A nanobody against DNA-directed RNA polymerase subunit H

The surface this nanobody covers on DNA-directed RNA polymerase subunit H combines part of a helix, the residues that follow it, and a strand rich in charged and aromatic side chains. All structures and outcomes here are model predictions, untested by experiment.

Target sequence: MHVLQPKHVKLKEDEAVKLLEKYNIIKEQLPRIKTSDPAIADLGIKKGDVIKILRKDEAGSEKEYFRVIV

Starting nanobody: QVQLVESGGGLVRPGGSLRLSCAASGSISGMRYVGWYRQAPGKQRELVARISRGDKLEYADSVKGRFTISRDNAKNAVYLQMNSLKPEDTAVYYCNALQLTYDFILYWGQGTQVTVSS

Backbone model:
Amino acid sequence: MHVLQPKHVKLKEDEAVKLLEKYNIIKEQLPRIKTSDPAIADLGIKKGDVIKILRKDEAGSEKEYFRVIV
Amino acid sequence: QVQLVESGGGLVRPGGSLRLSCAASGSISGMRYVGWYRQAPGKQRELVARISRGDKLEYADSVKGRFTISRDNAKNAVYLQMNSLKPEDTAVYYCNALQLTYDFILYWGQGTQVTVSS
């Protein structure tokens, strides 16, 4: 049932640090998402948190989107 | 959006060679990274090789000198030439691309099995 719906997951601080190091990027390079966005508005998030959005297609390929809270 | 599809996996004897191909449904020329990861049963997915935009290549230590990554931007394809294969190279190999332009998106293919066995 969740195959076609994106999942929003807040990364733990250490997970966010590891992500940035793995791809040689800094938080400033992540697209931003506002705390008022309905998809994440009630998740207990704060500025600077990194959100992962997971989408799988019907062929089994997957995409991971990352955003930083502002 | 880009879809990645791997091919070229199979069964090969130790010391043999395989060439993996990854076909992208769209342009990969602007990707921050394109590359290959692998995952053996019970292990974490690990980097095998990747190409940054420009000419910087990275290889896992375990494959240096045996594997060669390349890409053909006109064909939207990424390749992994695997020589001198060892049983330890047995894994599902995943094509991967990182888009970092207007969005941060990691694309993963569904994987192709490589089995190195006598």

Residues are numbered sequentially along each chain, without an antibody numbering scheme. The nanobody's CDR3 loop and adjoining framework run along the target strand, forming backbone hydrogen bonds with Glu62, Glu64 and Phe66, while CDR1 and CDR2 meet target Lys22, Tyr23 and Asn24. Mutations are always in the nanobody. Each mutant is made from, and compared with, the best design so far, called the incumbent.

Q: Arg50 in CDR2 hydrogen-bonds to the backbone of target Lys22. Leu106 in CDR3 rests against target Tyr23 and Phe66 and pairs its backbone with Glu64. What does Arg50Trp + Leu106Arg do?

A: The calculation disfavors it, and no reliable binding arrangement emerges. Putting a charge against the aromatic pair may be costly, as may removing Arg50.

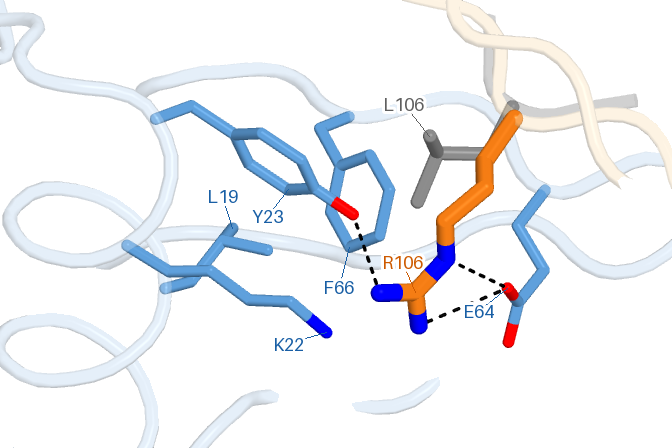
Leu106Arg near target Tyr23, Glu64 and Phe66, with the old side chain gray, the new one orange and target residues blue. The close-ups each come from a single predicted structure, whose polar contacts are dashed; some don't hold up in repeat predictions, and the text doesn't count them.

Q: What if the same Lys22 bond and aromatic contacts are probed with Arg50Leu + Leu106Phe?

A: This too is disfavored, with its placement uncertain. Leucine's side chain cannot hydrogen-bond, and phenylalanine may crowd the target's rings.

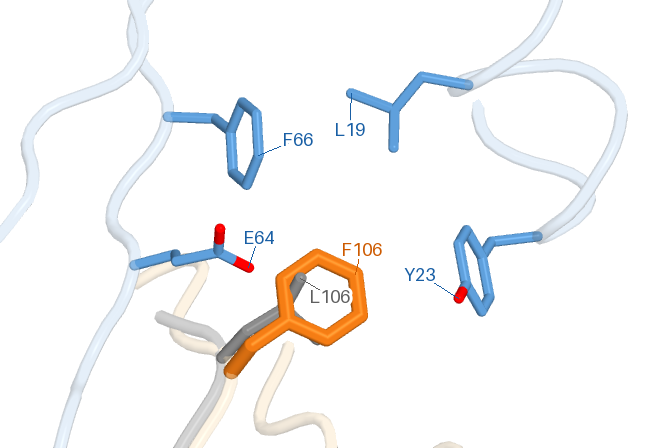
Leu106Phe beside target Leu19, Tyr23, Glu64 and Phe66.

Q: Asp103 in CDR3 forms a salt bridge with target Arg67. How does Asp103Trp fare?

A: The calculation prefers the incumbent. Tryptophan lies against Arg67, and contacts appear elsewhere with target Leu19, Ile25 and Gly60, but they apparently fail to repay the lost charge pairing.

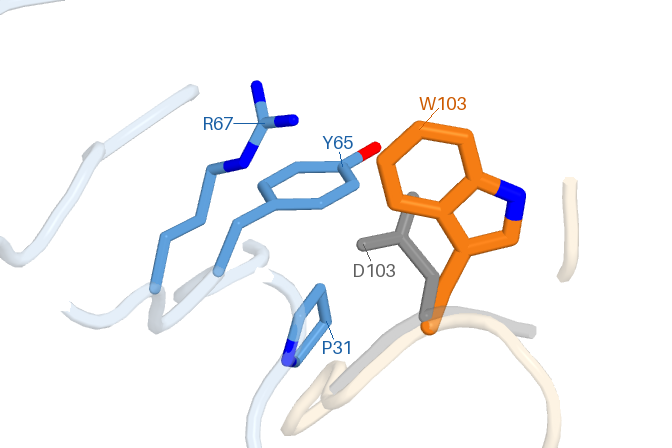
Asp103Trp with target Pro31, Tyr65 and Arg67.

Q: Besides Asp103's bridge to target Arg67, CDR3 has Tyr107 leaning on target Lys63. What comes of Asp103Glu + Tyr107Asn?

A: The pair is favored and becomes the incumbent. Asn107 and the backbone of nanobody Val2 hydrogen-bond to Lys63, while nanobody Gln3 loses its bond to target Asp57. Glu103 keeps the negative charge but only grazes Pro31, Tyr65 and Arg67 in this model. Polar partners may suit Lys63, though neither mutation can be credited alone.

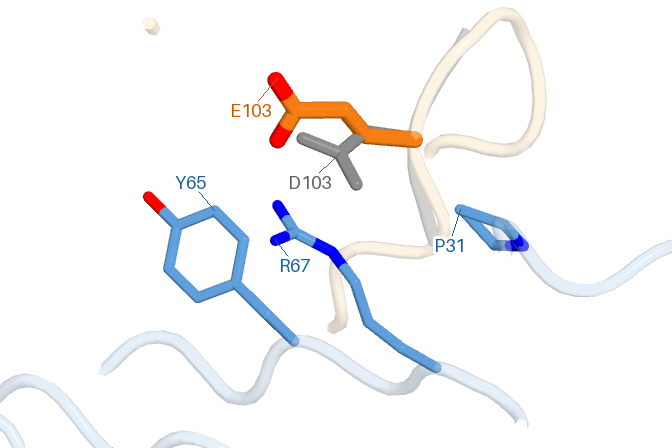
Asp103Glu with target Pro31, Tyr65 and Arg67.

Q: With Arg50 still bonded to target Lys22, and Leu106 against Tyr23 and Phe66, how does Arg50Leu + Leu106Met compare?

A: It is disfavored. Met106 keeps leucine's contacts and Leu50 touches Tyr23, but the Lys22 bond is gone. Nanobody Tyr37 gains a hydrogen bond to Tyr23 while nanobody Tyr33 loses one to Asn24. Disturbing the polar contacts at the helix end may be the cost.

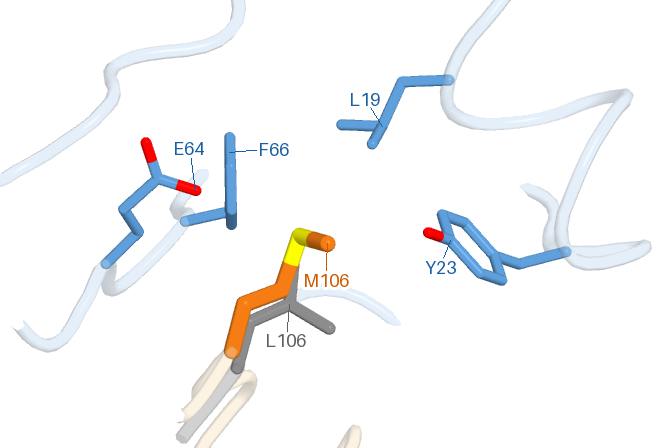
Leu106Met among target Leu19, Tyr23, Glu64 and Phe66.

Q: Ile105 in CDR3 lies against target Lys63 and Tyr65, and Leu106 against Tyr23 and Phe66. Does swapping the isomers, Ile105Leu + Leu106Ile, matter?

A: Yes, the calculation disfavors the swap. Both positions keep their partners and the Glu64 backbone pairing survives, so the contacts do not explain the result. Side-chain branching may matter to the fit.

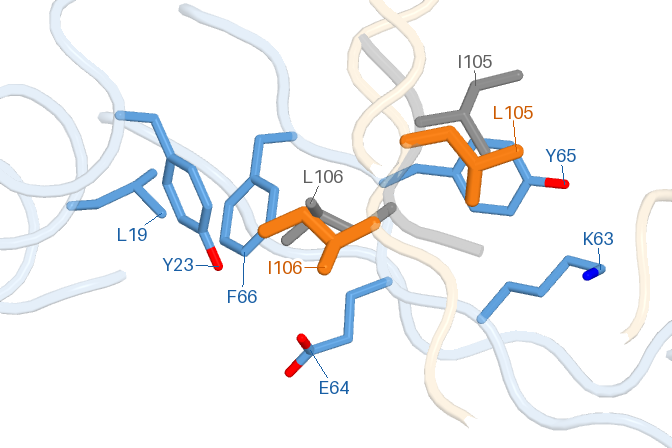
Ile105Leu and Leu106Ile with target Tyr23, Lys63, Tyr65 and Phe66.

Q: Phe104 in CDR3 nestles among target Ile25, Leu30, Pro31 and Phe66, and its backbone pairs with Phe66. What is the effect of Phe104Leu?

A: The mutant is disfavored. Leucine retains the backbone pairing and most partners but no longer reaches Pro31. It probably fills this hydrophobic patch less completely than the ring does.

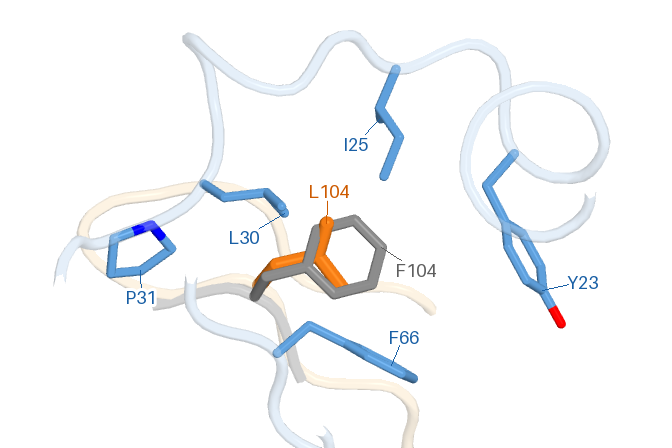
Phe104Leu among target Ile25, Leu30, Pro31 and Phe66.

Q: Ile105 touches target Lys63 and Tyr65, and Leu106 touches Tyr23 and Phe66. How is Ile105Met + Leu106Val received?

A: The calculation strongly disfavors it and cannot place the nanobody with confidence. Both residues remain hydrophobic, so shape is a plausible cause: valine is shorter than leucine, and methionine is more flexible than isoleucine.

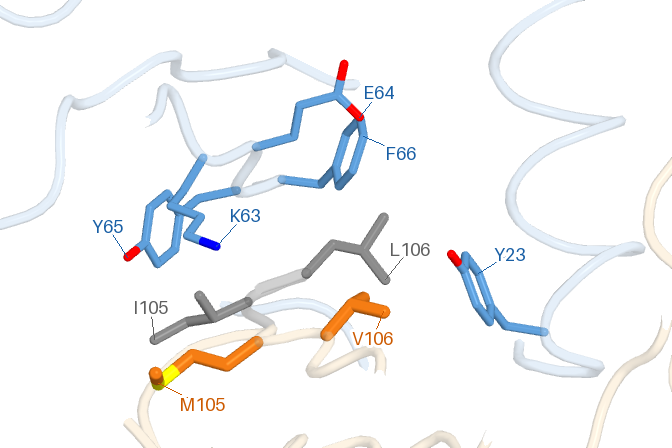
Ile105Met and Leu106Val with target Tyr23, Lys63, Tyr65 and Phe66.

Q: Tyr33 in CDR1 sits against target Tyr23 and hydrogen-bonds to Asn24, while Ile105 covers Lys63 and Tyr65. What happens with Tyr33Leu + Ile105Thr?

A: It is heavily disfavored, leaving no dependable model of the complex. Leucine lacks tyrosine's ring and hydroxyl, and threonine offers less nonpolar surface than isoleucine. Either loss could contribute.

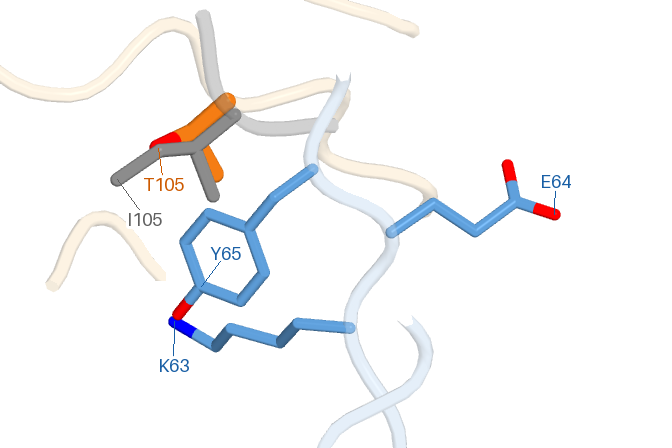
Ile105Thr beside target Lys63, Glu64 and Tyr65.

Q: Take Tyr33, against target Tyr23 and Asn24, and Ile105, against Lys63 and Tyr65, once more. What about Tyr33Phe + Ile105Lys?

A: Again the mutant is strongly disfavored and its position unresolved. Phenylalanine lacks the hydroxyl that could bond to Asn24, and Lys105 would bring positive charge near target Lys63. The two effects cannot be separated.

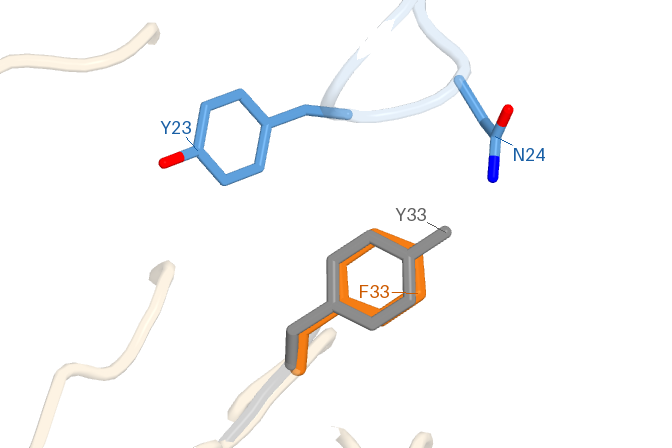
Tyr33Phe, laid onto the earlier design's pose, with target Tyr23 and Asn24.

Q: Arg32 in CDR1 hydrogen-bonds to the backbone of target Asn24 in the incumbent. What does Arg32Lys change?

A: The calculation favors it, and it is carried forward. Lys32 lies against target Ile25 in place of that bond, and nanobody Gln1 hydrogen-bonds to target Tyr65. The slimmer side chain may fit better beside Ile25 while keeping the positive charge.

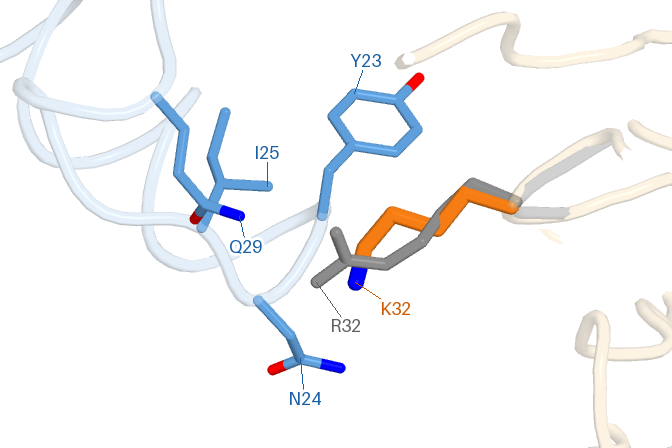
Arg32Lys with target Tyr23, Asn24, Ile25 and Gln29.

Q: Tyr33 engages target Tyr23 and Asn24, and Asn107 hydrogen-bonds to Lys63. Where does Tyr33Lys + Asn107His land?

A: It is disfavored by a wide margin. His107 keeps a bond to Lys63 and also rests against it, while Lys33 touches Tyr23 but misses Asn24. Nanobody Gln110 gains a bond to target Ala59, and Gln1 loses its bond to Tyr65. Suspicion falls on position 33, without proof.

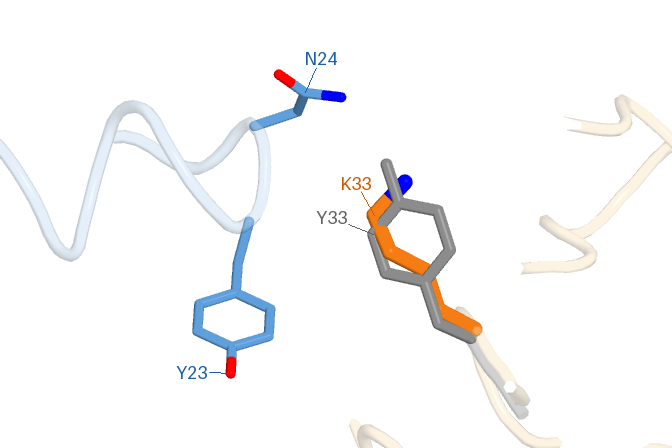
Tyr33Lys beside target Tyr23 and Asn24.

Q: Arg50 bonds to the backbone of target Lys22, and Glu103 now forms a salt bridge with Arg67. What is the verdict on Arg50Lys + Glu103Val?

A: The calculation strongly disfavors the pair and yields no trustworthy arrangement. Valine cannot form the salt bridge, and lysine, though still positive, may not reproduce arginine's reach and bonding geometry.

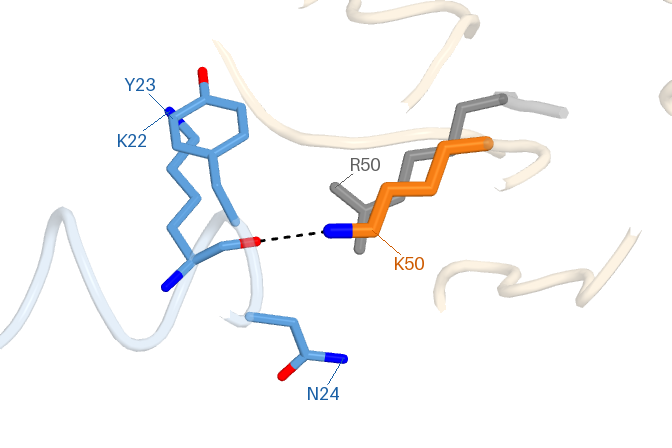
Arg50Lys near target Lys22, Tyr23 and Asn24.

Q: Arg53 in CDR2 has no persistent contact with the target. Does Arg53Lys make a difference?

A: The calculation is essentially indifferent, so the incumbent stays. Lys53 also stands clear of the target, and a contact between nanobody Gln110 and target Gly60 disappears at no evident cost.

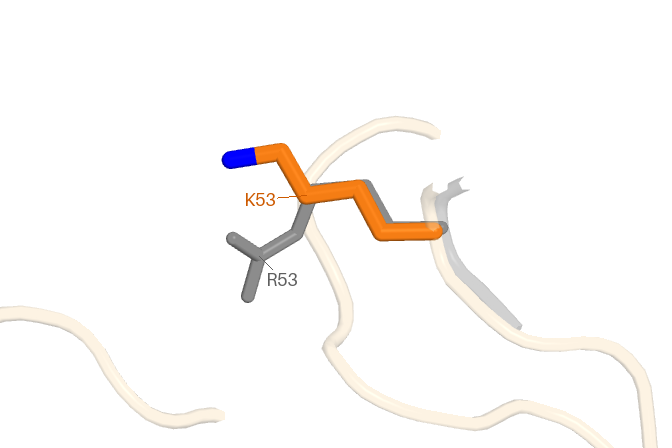
Arg53Lys, with no target residue close enough to draw.

Q: Leu100 in CDR3 brushes target Ile25 and Gln29, and Glu103 pairs with Arg67. How does Leu100Ala + Glu103Arg do?

A: It is disfavored. Ala100 loses touch with the target, and Arg103 keeps only a backbone hydrogen bond to Arg67. Lys32 gains a bond to target Asn24, but Gln1's bond to Tyr65 and Phe104's backbone pairing with Phe66 are lost. Like charges facing each other may unsettle the loop.

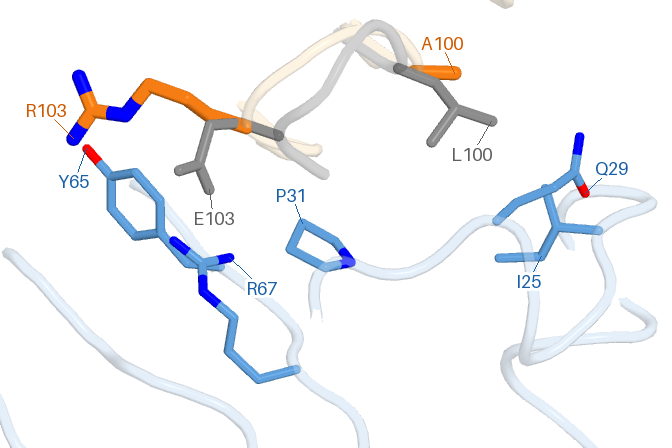
Leu100Ala and Glu103Arg with target Ile25, Gln29, Pro31 and Arg67.

Q: Phe104 sits among target Ile25, Leu30, Pro31 and Phe66, and Leu106 against Tyr23 and Phe66. What follows from Phe104Tyr + Leu106Arg?

A: The mutant is sharply disfavored, with no convincing placement. A hydroxyl and a charge would both enter a largely nonpolar patch, where shedding their water is probably expensive.

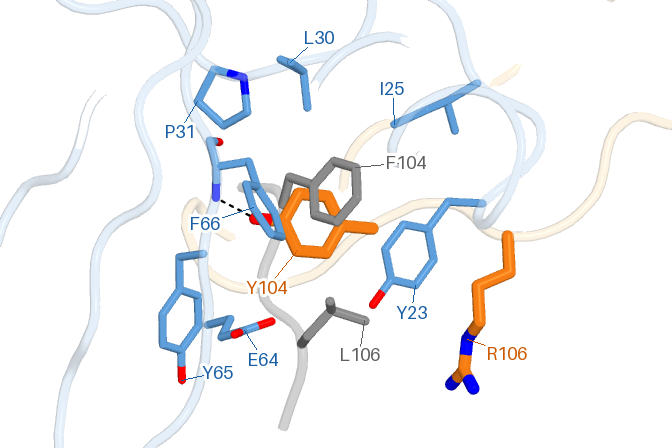
Phe104Tyr and Leu106Arg with target Tyr23, Ile25, Leu30 and Phe66.

Q: In CDR3, Leu98 touches target Tyr23 and Tyr102 skims Pro31. What results from Leu98Val + Tyr102Asn?

A: The calculation favors this mutant, which takes over as incumbent. Both new residues keep the old partners, while Phe104 gains contact with target Leu19 and Tyr23. The Gln1 bond to Tyr65 and the Ile105 contact with Lys63 lapse. Smaller neighbors may let Phe104 settle deeper, though their separate contributions are unknown.

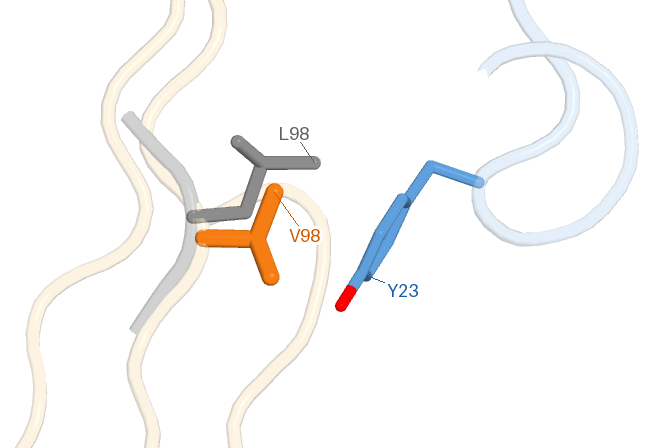
Leu98Val beside target Tyr23.

Q: Arg53 still has no lasting target partner. What does Arg53Lys do in this background?

A: It is neither favored nor disfavored, and is not kept. Lysine makes no steady contact either, consistent with a position outside the interface.

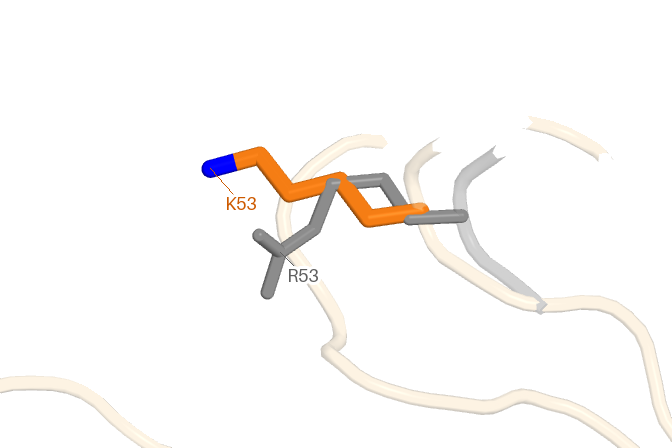
Arg53Lys, with no target residue near enough to show.

Q: Tyr33 continues to rest on target Tyr23 and bond to Asn24. What does Tyr33Arg do on its own?

A: The calculation strongly disfavors it. Arg33 only grazes Lys22 and Tyr23, and the Asn24 bond is gone. Leu100 gains contact with Ile25, but Lys32 loses it, and Arg50 lets go of Lys22. Tyrosine seems to support its neighbors' contacts as well as making its own.

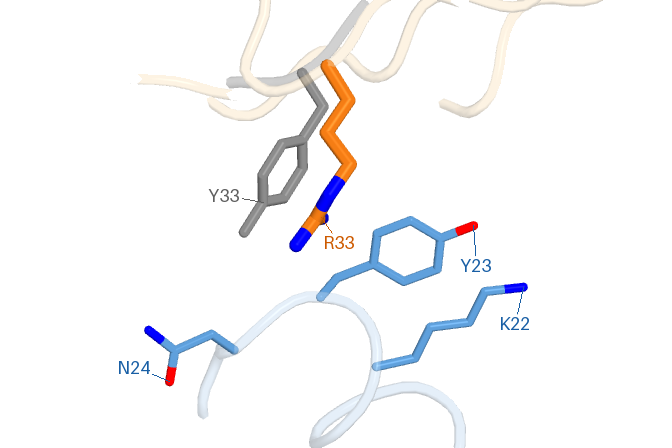
Tyr33Arg with target Lys22, Tyr23 and Asn24.

The best design overall carries Arg32Lys + Leu98Val + Tyr102Asn + Asp103Glu + Tyr107Asn. The calculation favors it strongly over the start, and its predicted interface is moderately confident.

Final nanobody: QVQLVESGGGLVRPGGSLRLSCAASGSISGMKYVGWYRQAPGKQRELVARISRGDKLEYADSVKGRFTISRDNAKNAVYLQMNSLKPEDTAVYYCNAVQLTNEFILNWGQGTQVTVSS

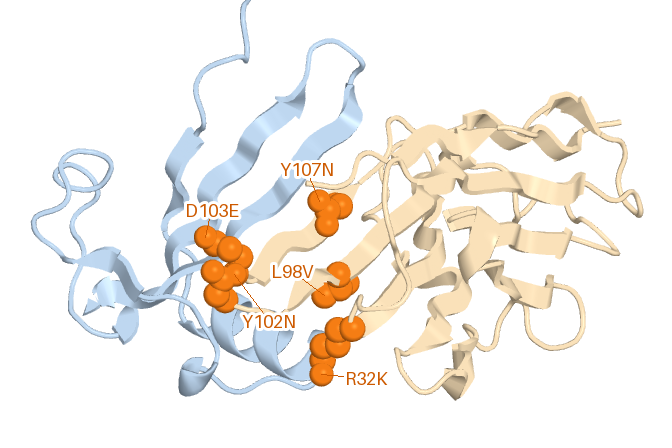
The whole final complex, with the target pale blue, the nanobody pale orange and the side chains that differ from the start as orange spheres.

For this target, the predictions favor a CDR3 segment that pairs its backbone with the target strand and covers the adjacent hydrophobic patch. That means phenylalanine at nanobody position 104, among target Leu19, Tyr23, Ile25, Leu30 and Phe66, with isoleucine at 105 against Tyr65 and leucine at 106 against Tyr23 and Phe66. Framework Trp108 continues the pairing at target Glu62.

Around this core, they favor tyrosine at 33 for target Tyr23 and Asn24, lysine at 32 beside Ile25, and an acid at 103 facing Arg67. Arginine at 50, bonded to the Lys22 backbone, is worth keeping, although positions 50, 105 and 106 were only ever changed alongside other mutations. Asn107 beside target Lys63 and the smaller Val98 and Asn102 are likewise supported only as parts of pairs, while position 53 accepts arginine or lysine.

The predictions argue against replacing Tyr33, shrinking Phe104, removing the negative charge at 103, or putting polar groups into the hydrophobic patch. Even similar hydrophobic substitutions at 105 and 106 deserve caution, because keeping the same contacts does not guarantee the same fit.